# A minibinder along the strands of a FliM/FliN switch protein

The surface this binder covers is mostly β-strand, with exposed backbone edges, hydrophobic side chains between them and short helices alongside. It belongs to a FliM/FliN family flagellar motor switch protein from Yersinia pestis.

Target sequence: ARPPPPPLAAVQLEDLPQTLVMEIGRLTLPLGEIKQLAVGQTLACQTHCYGEVNICLNGQSVGRGSLLRCDEKLVVRIAQWGLQNGENIME

Starting binder, 92 residues: MKELNFRVSEKLLAELKAMADGKKKSAAVEVEVVNPEDDTAALMDDDGKVFPARAVLHAVLDPENGTVEMALSAVAVITSKQFNERMKKYNQ

Backbone model:
Amino acid sequence: ARPPPPPLAAVQLEDLPQTLVMEIGRLTLPLGEIKQLAVGQTLACQTHCYGEVNICLNGQSVGRGSLLRCDEKLVVRIAQWGLQNGENIME
Amino acid sequence: MKELNFRVSEKLLAELKAMADGKKKSAAVEVEVVNPEDDTAALMDDDGKVFPARAVLHAVLDPENGTVEMALSAVAVITSKQFNERMKKYNQ
């Protein structure tokens, strides 16, 4: 088991990384199809993103954004930032 | 349409085949997304609200149904300092 995180006041939080998670979609494949997969093959994931995804921090919605391609790389553009007590949750 | 495509890497294939062989029940693997929304104008980062992201596929074996259930998520890592500095400029 992990120890609990240190108290907020004892840690310089501005330097701590925070992981934002945005669920895009789901895919279910039968094992027979998995056995036939090949490296380099492309799979499609169905999504309800009409250009917008929910942004979560520690399982809590903190905003909304878009997933985009930038120079062959995935990026997220934040469109709305959440309402965690009216403050940036990183503070 | 509302699709996001990802590529089967050597690592992903190895994990899925290990699951199909009954050697693992779950895996999490970073994947390459190959057709996100093609709105390259959003790349500008002209309002400080664009952050790099990675795609991670979480796969879980369902042995009773003979399937692997997969969920694709985008993951971005920021610090509160980075976020606050960028958002201060554009929250006014």

All structures and outcomes here are computed predictions, plausible but untested by experiment. Each round mutates the parent sequence, meaning the best design so far.

## Round 1: K2->E

Binder K2 makes a backbone hydrogen bond with target T47 and rests against Y50. With glutamate, the design ranks about the same. The backbone bond survives while the Y50 contact goes, suggesting that neither that contact nor the charge matters much.

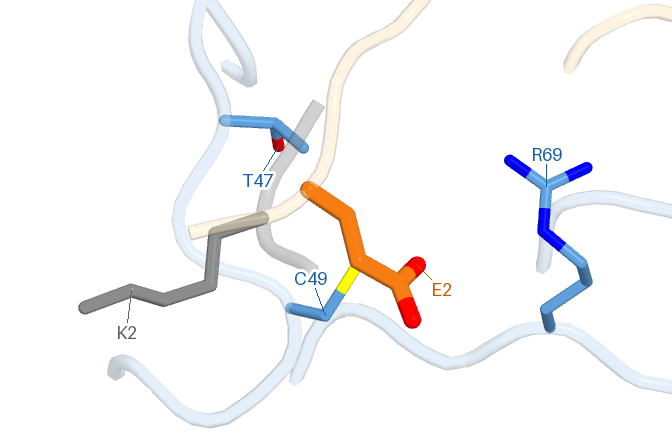
K2->E near target T47, C49 and R69, with the old side chain gray, the new one orange and target residues blue. Dashes in these pictures mark polar contacts in a single prediction; the text goes by what most predictions agree on, which may be fewer bonds.

## Round 2: A76->T/V77->T

In the binder's fifth strand, A76 pairs with the backbone of target L20, while V77 only grazes target P17, Q18 and T19. The threonines leave predicted stability essentially unchanged. They add contacts with target L20 and P17, but the binder's fourth strand loses backbone bonds to the target, perhaps offsetting any gain.

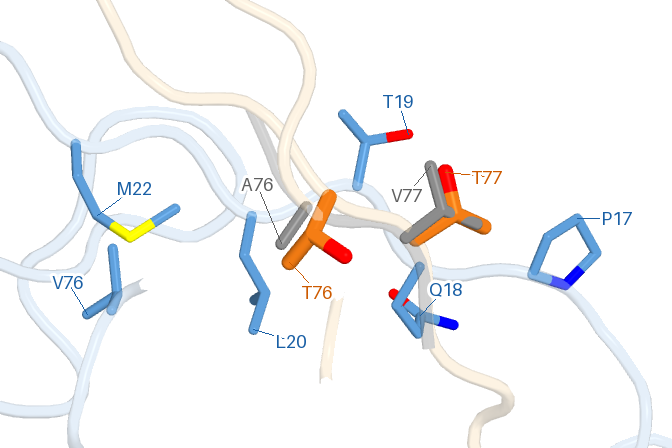
A76->T/V77->T beside target P17, Q18, T19 and L20.

## Round 3: G66->D/V68->I

Earlier in that strand, G66 and V68 bond to the backbones of target L31 and L29 respectively, and V68 touches target I34. The variant performs like the parent sequence in silico. Both new side chains reach target L31 with the pairing intact, to no evident benefit.

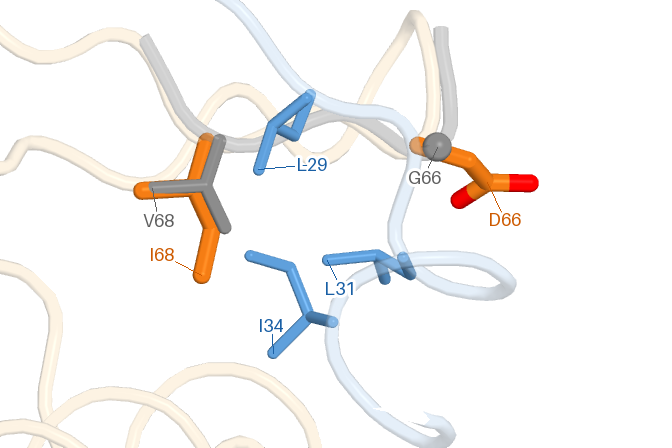
G66->D/V68->I with target L29, L31 and I34.

## Round 4: D39->P/A55->Y

Binder loop residue D39 skims target L68 and R69, and A55, in the fourth strand, scarcely reaches target L74. Together the mutations are predicted to stabilize the complex, and both enter the parent sequence.

Y55 lies against target I24 and L74, while P39 only brushes target E72. Binder T40 and A42 gain backbone bonds to target L74, although binder K49 loses its bond to target I78. The aromatic ring plausibly fills hydrophobic space that alanine leaves empty, and proline may steady the approach to the third strand. Neither is tested alone, so the credit cannot be divided.

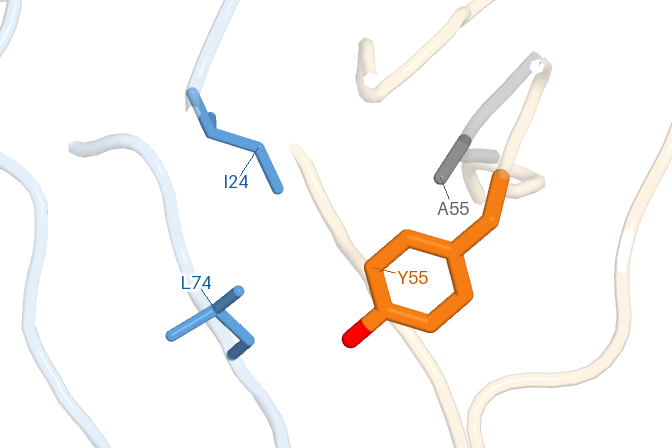
A55->Y with target I24 and L74.

## Round 5: A76->P

Binder A76, backbone partner of target L20, now becomes proline. This design is expected to be a weaker binder and is set aside. Proline touches target L20 and M22, but the hydrogen bond disappears, as does that between binder M44 and target I78. Proline has no amide hydrogen to donate, which probably explains why it hurts where threonine is tolerated.

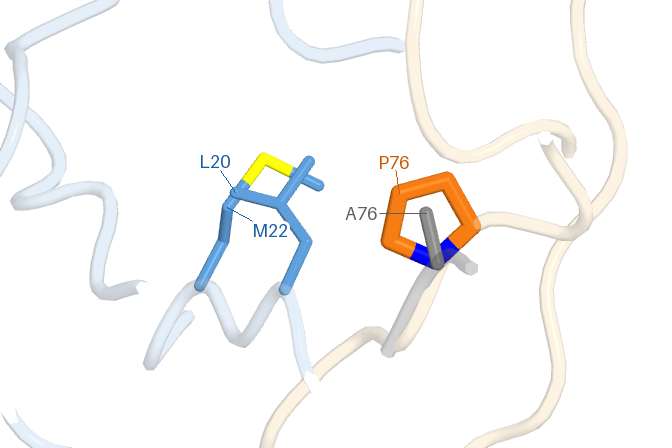
A76->P beside target L20 and M22.

## Round 6: L43->M

In the current parent sequence, third-strand L43 sits among target M22, V76 and I78. Methionine makes no real difference to the ranking. It exchanges target V76 for L20, so this hydrophobic patch seems to accept either side chain.

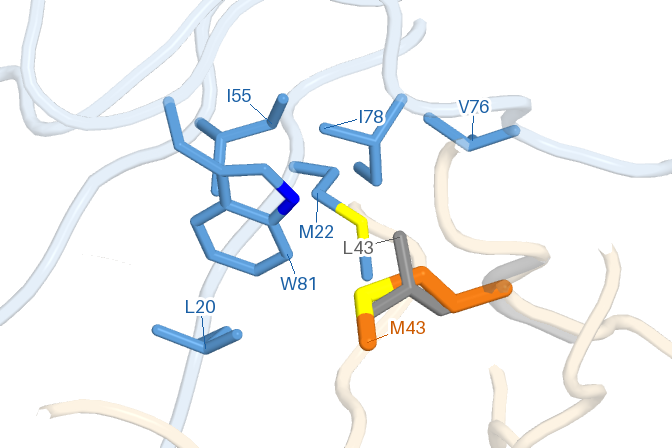
L43->M among target L20, M22, V76 and I78.

## Round 7: V68->I/M70->S

Binder V68 leans on target I34, and M70 covers target L27 and L29. By the model, the double mutant is about as likely to bind as the parent sequence. I68 adds target L31, S70 gives up target L29, and both keep their backbone bonds. Pairing may matter more here than side-chain bulk.

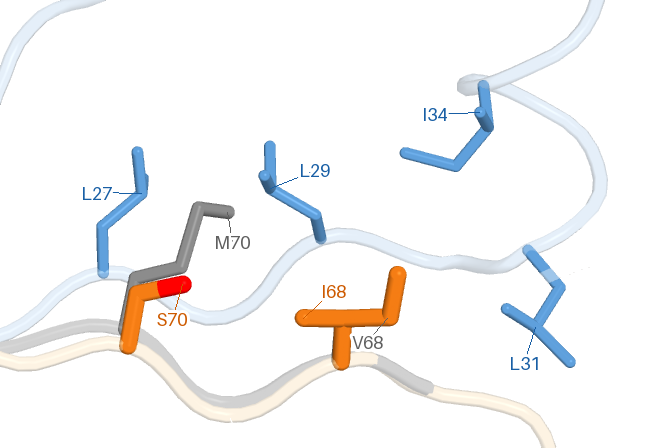
V68->I/M70->S with target L27, L29, L31 and I34.

## Round 8: D38->V

D38, in the loop before the binder's third strand, touches target L74. Valine outperforms it in silico and is carried forward. V38 contacts target R69, K73 and L74, and its neighbors P39 and T40 engage target E72. Although the nearby basic residues might seem to call for an acid, the aspartate makes no salt bridge in this parent sequence. Valine probably suits the leucine and the aliphatic stems of arginine and lysine better.

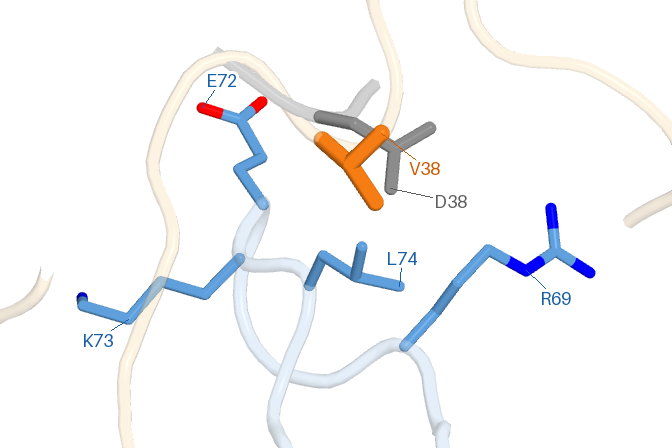
D38->V near target R69, E72, K73 and L74.

## Round 9: R86->L

On the binder's second helix, R86 lies against target W81. The leucine variant ranks higher and becomes the parent sequence. L86 keeps the tryptophan contact and also reaches target I78. A compact nonpolar side chain likely covers this hydrophobic pair without the cost of partly burying a charge.

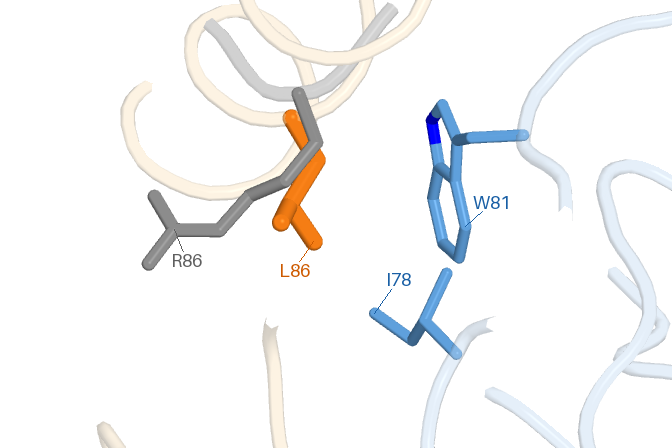
R86->L with target I78 and W81.

## Round 10: V68->I

Binder V68, paired with target L29 and touching I34, is now mutated alone. Predicted stability holds level. Isoleucine again reaches target L31, but valine apparently supplies enough hydrophobic surface already.

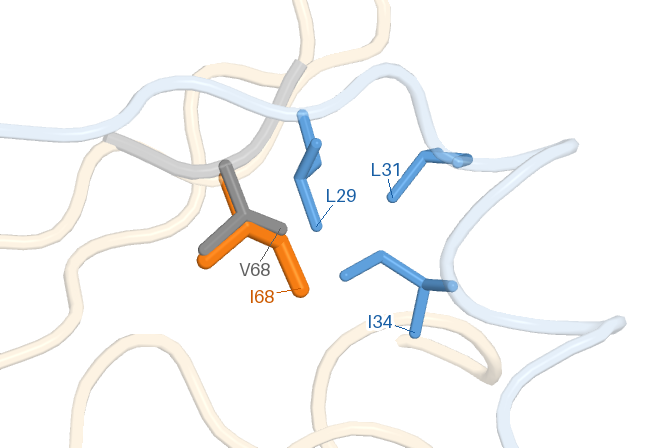
V68->I beside target L29, L31 and I34.

## Round 11: T67->K

Binder T67 lies across target T28, L29 and P30. Lysine ranks neither higher nor lower. It retains only the T28 contact, which suggests that the others contribute little.

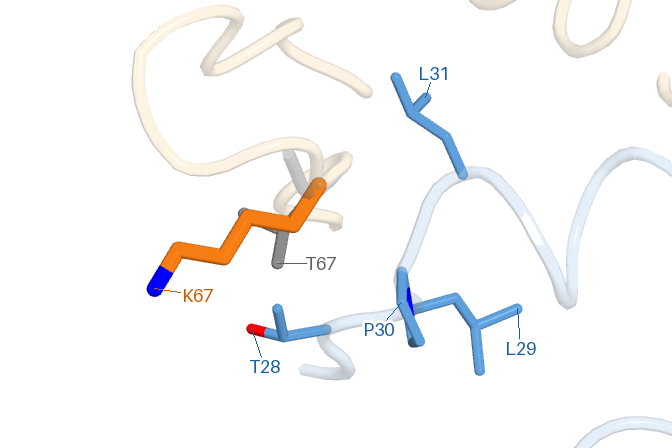
T67->K along target T28 through L31.

## Round 12: A42->V/V68->I

Binder A42 hydrogen-bonds to the backbones of target L74 and V76, while V68 meets target L29 and I34. Enlarging both gives a comparable design in silico. V42 adds contacts with target K73 and V75, and I68 with target L31. The backbone bonds persist, and the extra contacts do not explain the flat result.

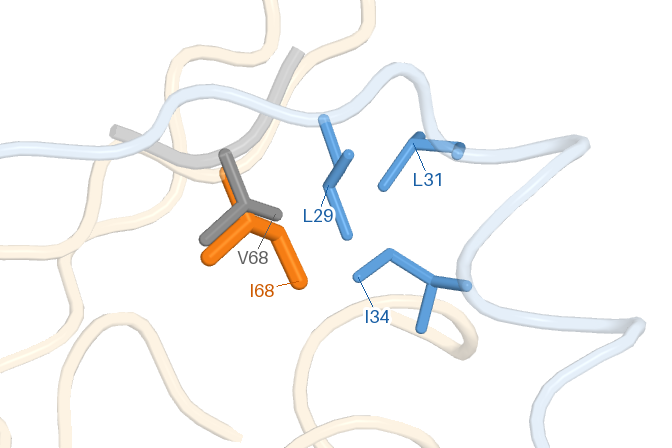
V68->I with target L29, L31 and I34.

## Round 13: S80->T

At the start of the binder's second helix, S80 hydrogen-bonds with target E14, L16 and Q18. Expected binding is much the same with threonine. It preserves that network, presumably helped by keeping a hydroxyl, and adds a bond to the backbone of target L13.

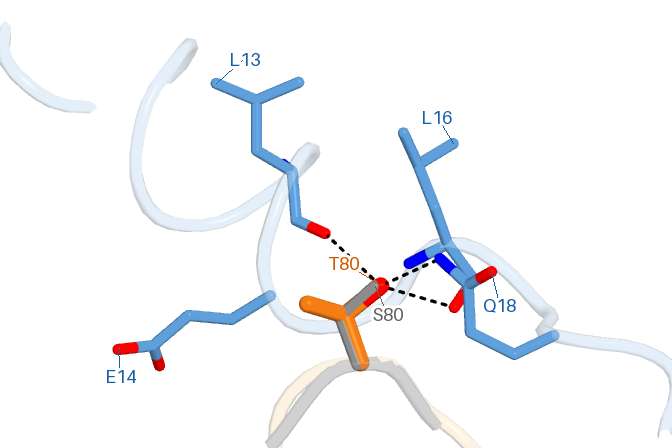
S80->T among target L13, E14, L16 and Q18.

## Round 14: R7->M/E10->P

R7, in the binder's first strand, touches target G40, and E10, in its first helix, touches target V39. The pair leaves the ranking about where it is. Each replacement keeps the same partner, so neither charge appears necessary, and proline is probably tolerated because it falls near the helix's beginning.

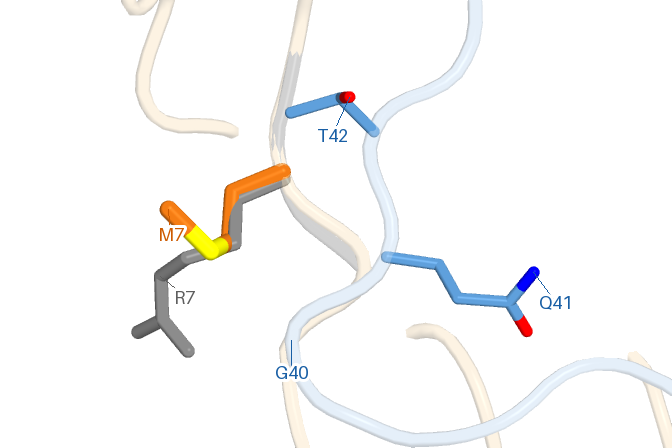
R7->M beside target G40, Q41 and T42.

## Round 15: K81->H

Binder K81 rests against target E14 and bonds to its backbone. Histidine is predicted neither to stabilize nor to destabilize the complex. Both interactions remain, hinting that lysine's charge is dispensable despite the neighboring glutamate.

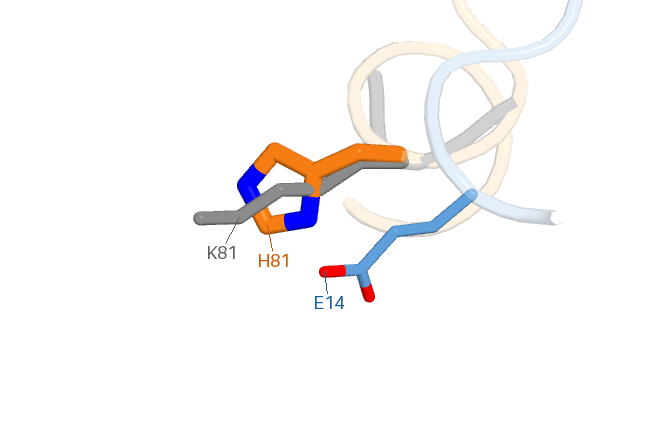
K81->H next to target E14.

## Round 16: K81->G

Glycine removes the binder side chain that lies against target E14 altogether. The modelled likelihood of binding hardly moves. Only the backbone bond remains, so the main chain seems to do the work at this position.

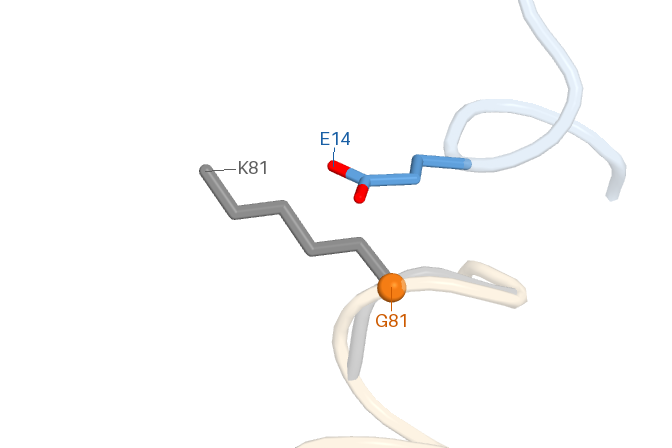
K81->G next to target E14.

## Round 17: G66->M

Binder G66 meets target L31 through a backbone bond alone. With methionine, the design ties with the parent sequence in silico. Like aspartate earlier, it adds a contact with L31, which apparently offers little further reward.

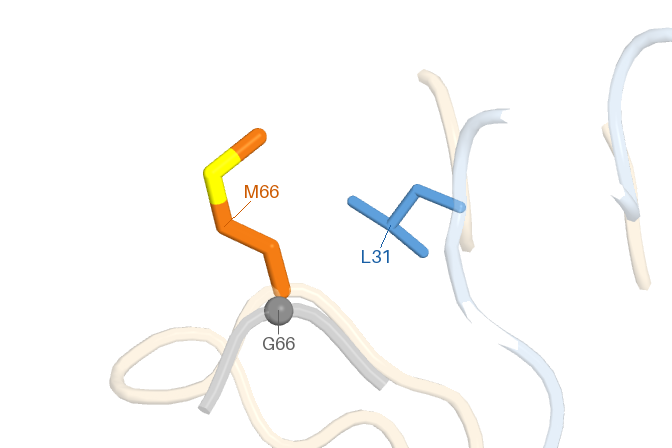
G66->M beside target L31.

## The resulting design: D38->V/D39->P/A55->Y/R86->L

The best design is the parent sequence from round 9. It ranks far higher than the start, and its predicted interface is confident.

Final binder: MKELNFRVSEKLLAELKAMADGKKKSAAVEVEVVNPEVPTAALMDDDGKVFPARYVLHAVLDPENGTVEMALSAVAVITSKQFNELMKKYNQ

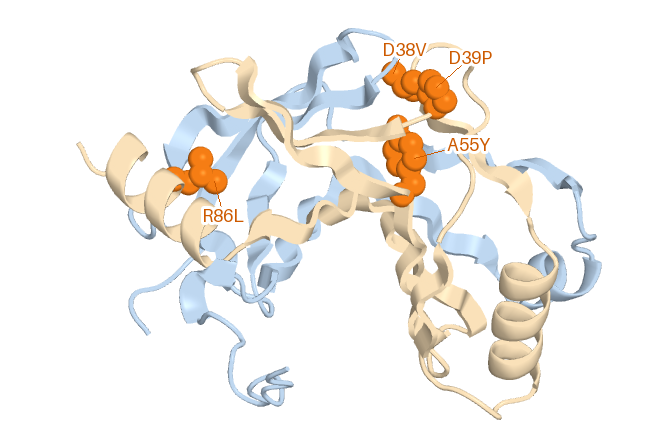
The final complex, with the target pale blue, the binder pale orange and side chains that differ from the start as orange spheres.

## What this target wants from a binder

The predictions favor a binder that pairs with the target's exposed backbone. The binder's first strand and N-terminus follow target G40 to T47, its third strand follows target L74 to I78, and its long fifth strand follows target Q18 to L31. Binder L4, F6, V8, L13, L43 and F83 add hydrophobic contacts, though of these only L43 is varied.

The favored side chains bring nonpolar surface to the target's later strands: valine at binder position 38 against target R69, K73 and L74, and leucine at 86 against target I78 and W81. Tyrosine at 55, over target I24 and L74, is favored together with proline at 39.

Elsewhere the model is permissive. It accepts leucine or methionine at binder position 43, valine or isoleucine at 68, serine or threonine at 80, and even glycine at 81. Extra bulk near target L31 brings no predicted gain. The predictions argue against keeping aspartate at binder position 38 or arginine at 86, and against proline where a strand needs its backbone hydrogen bond, as at 76.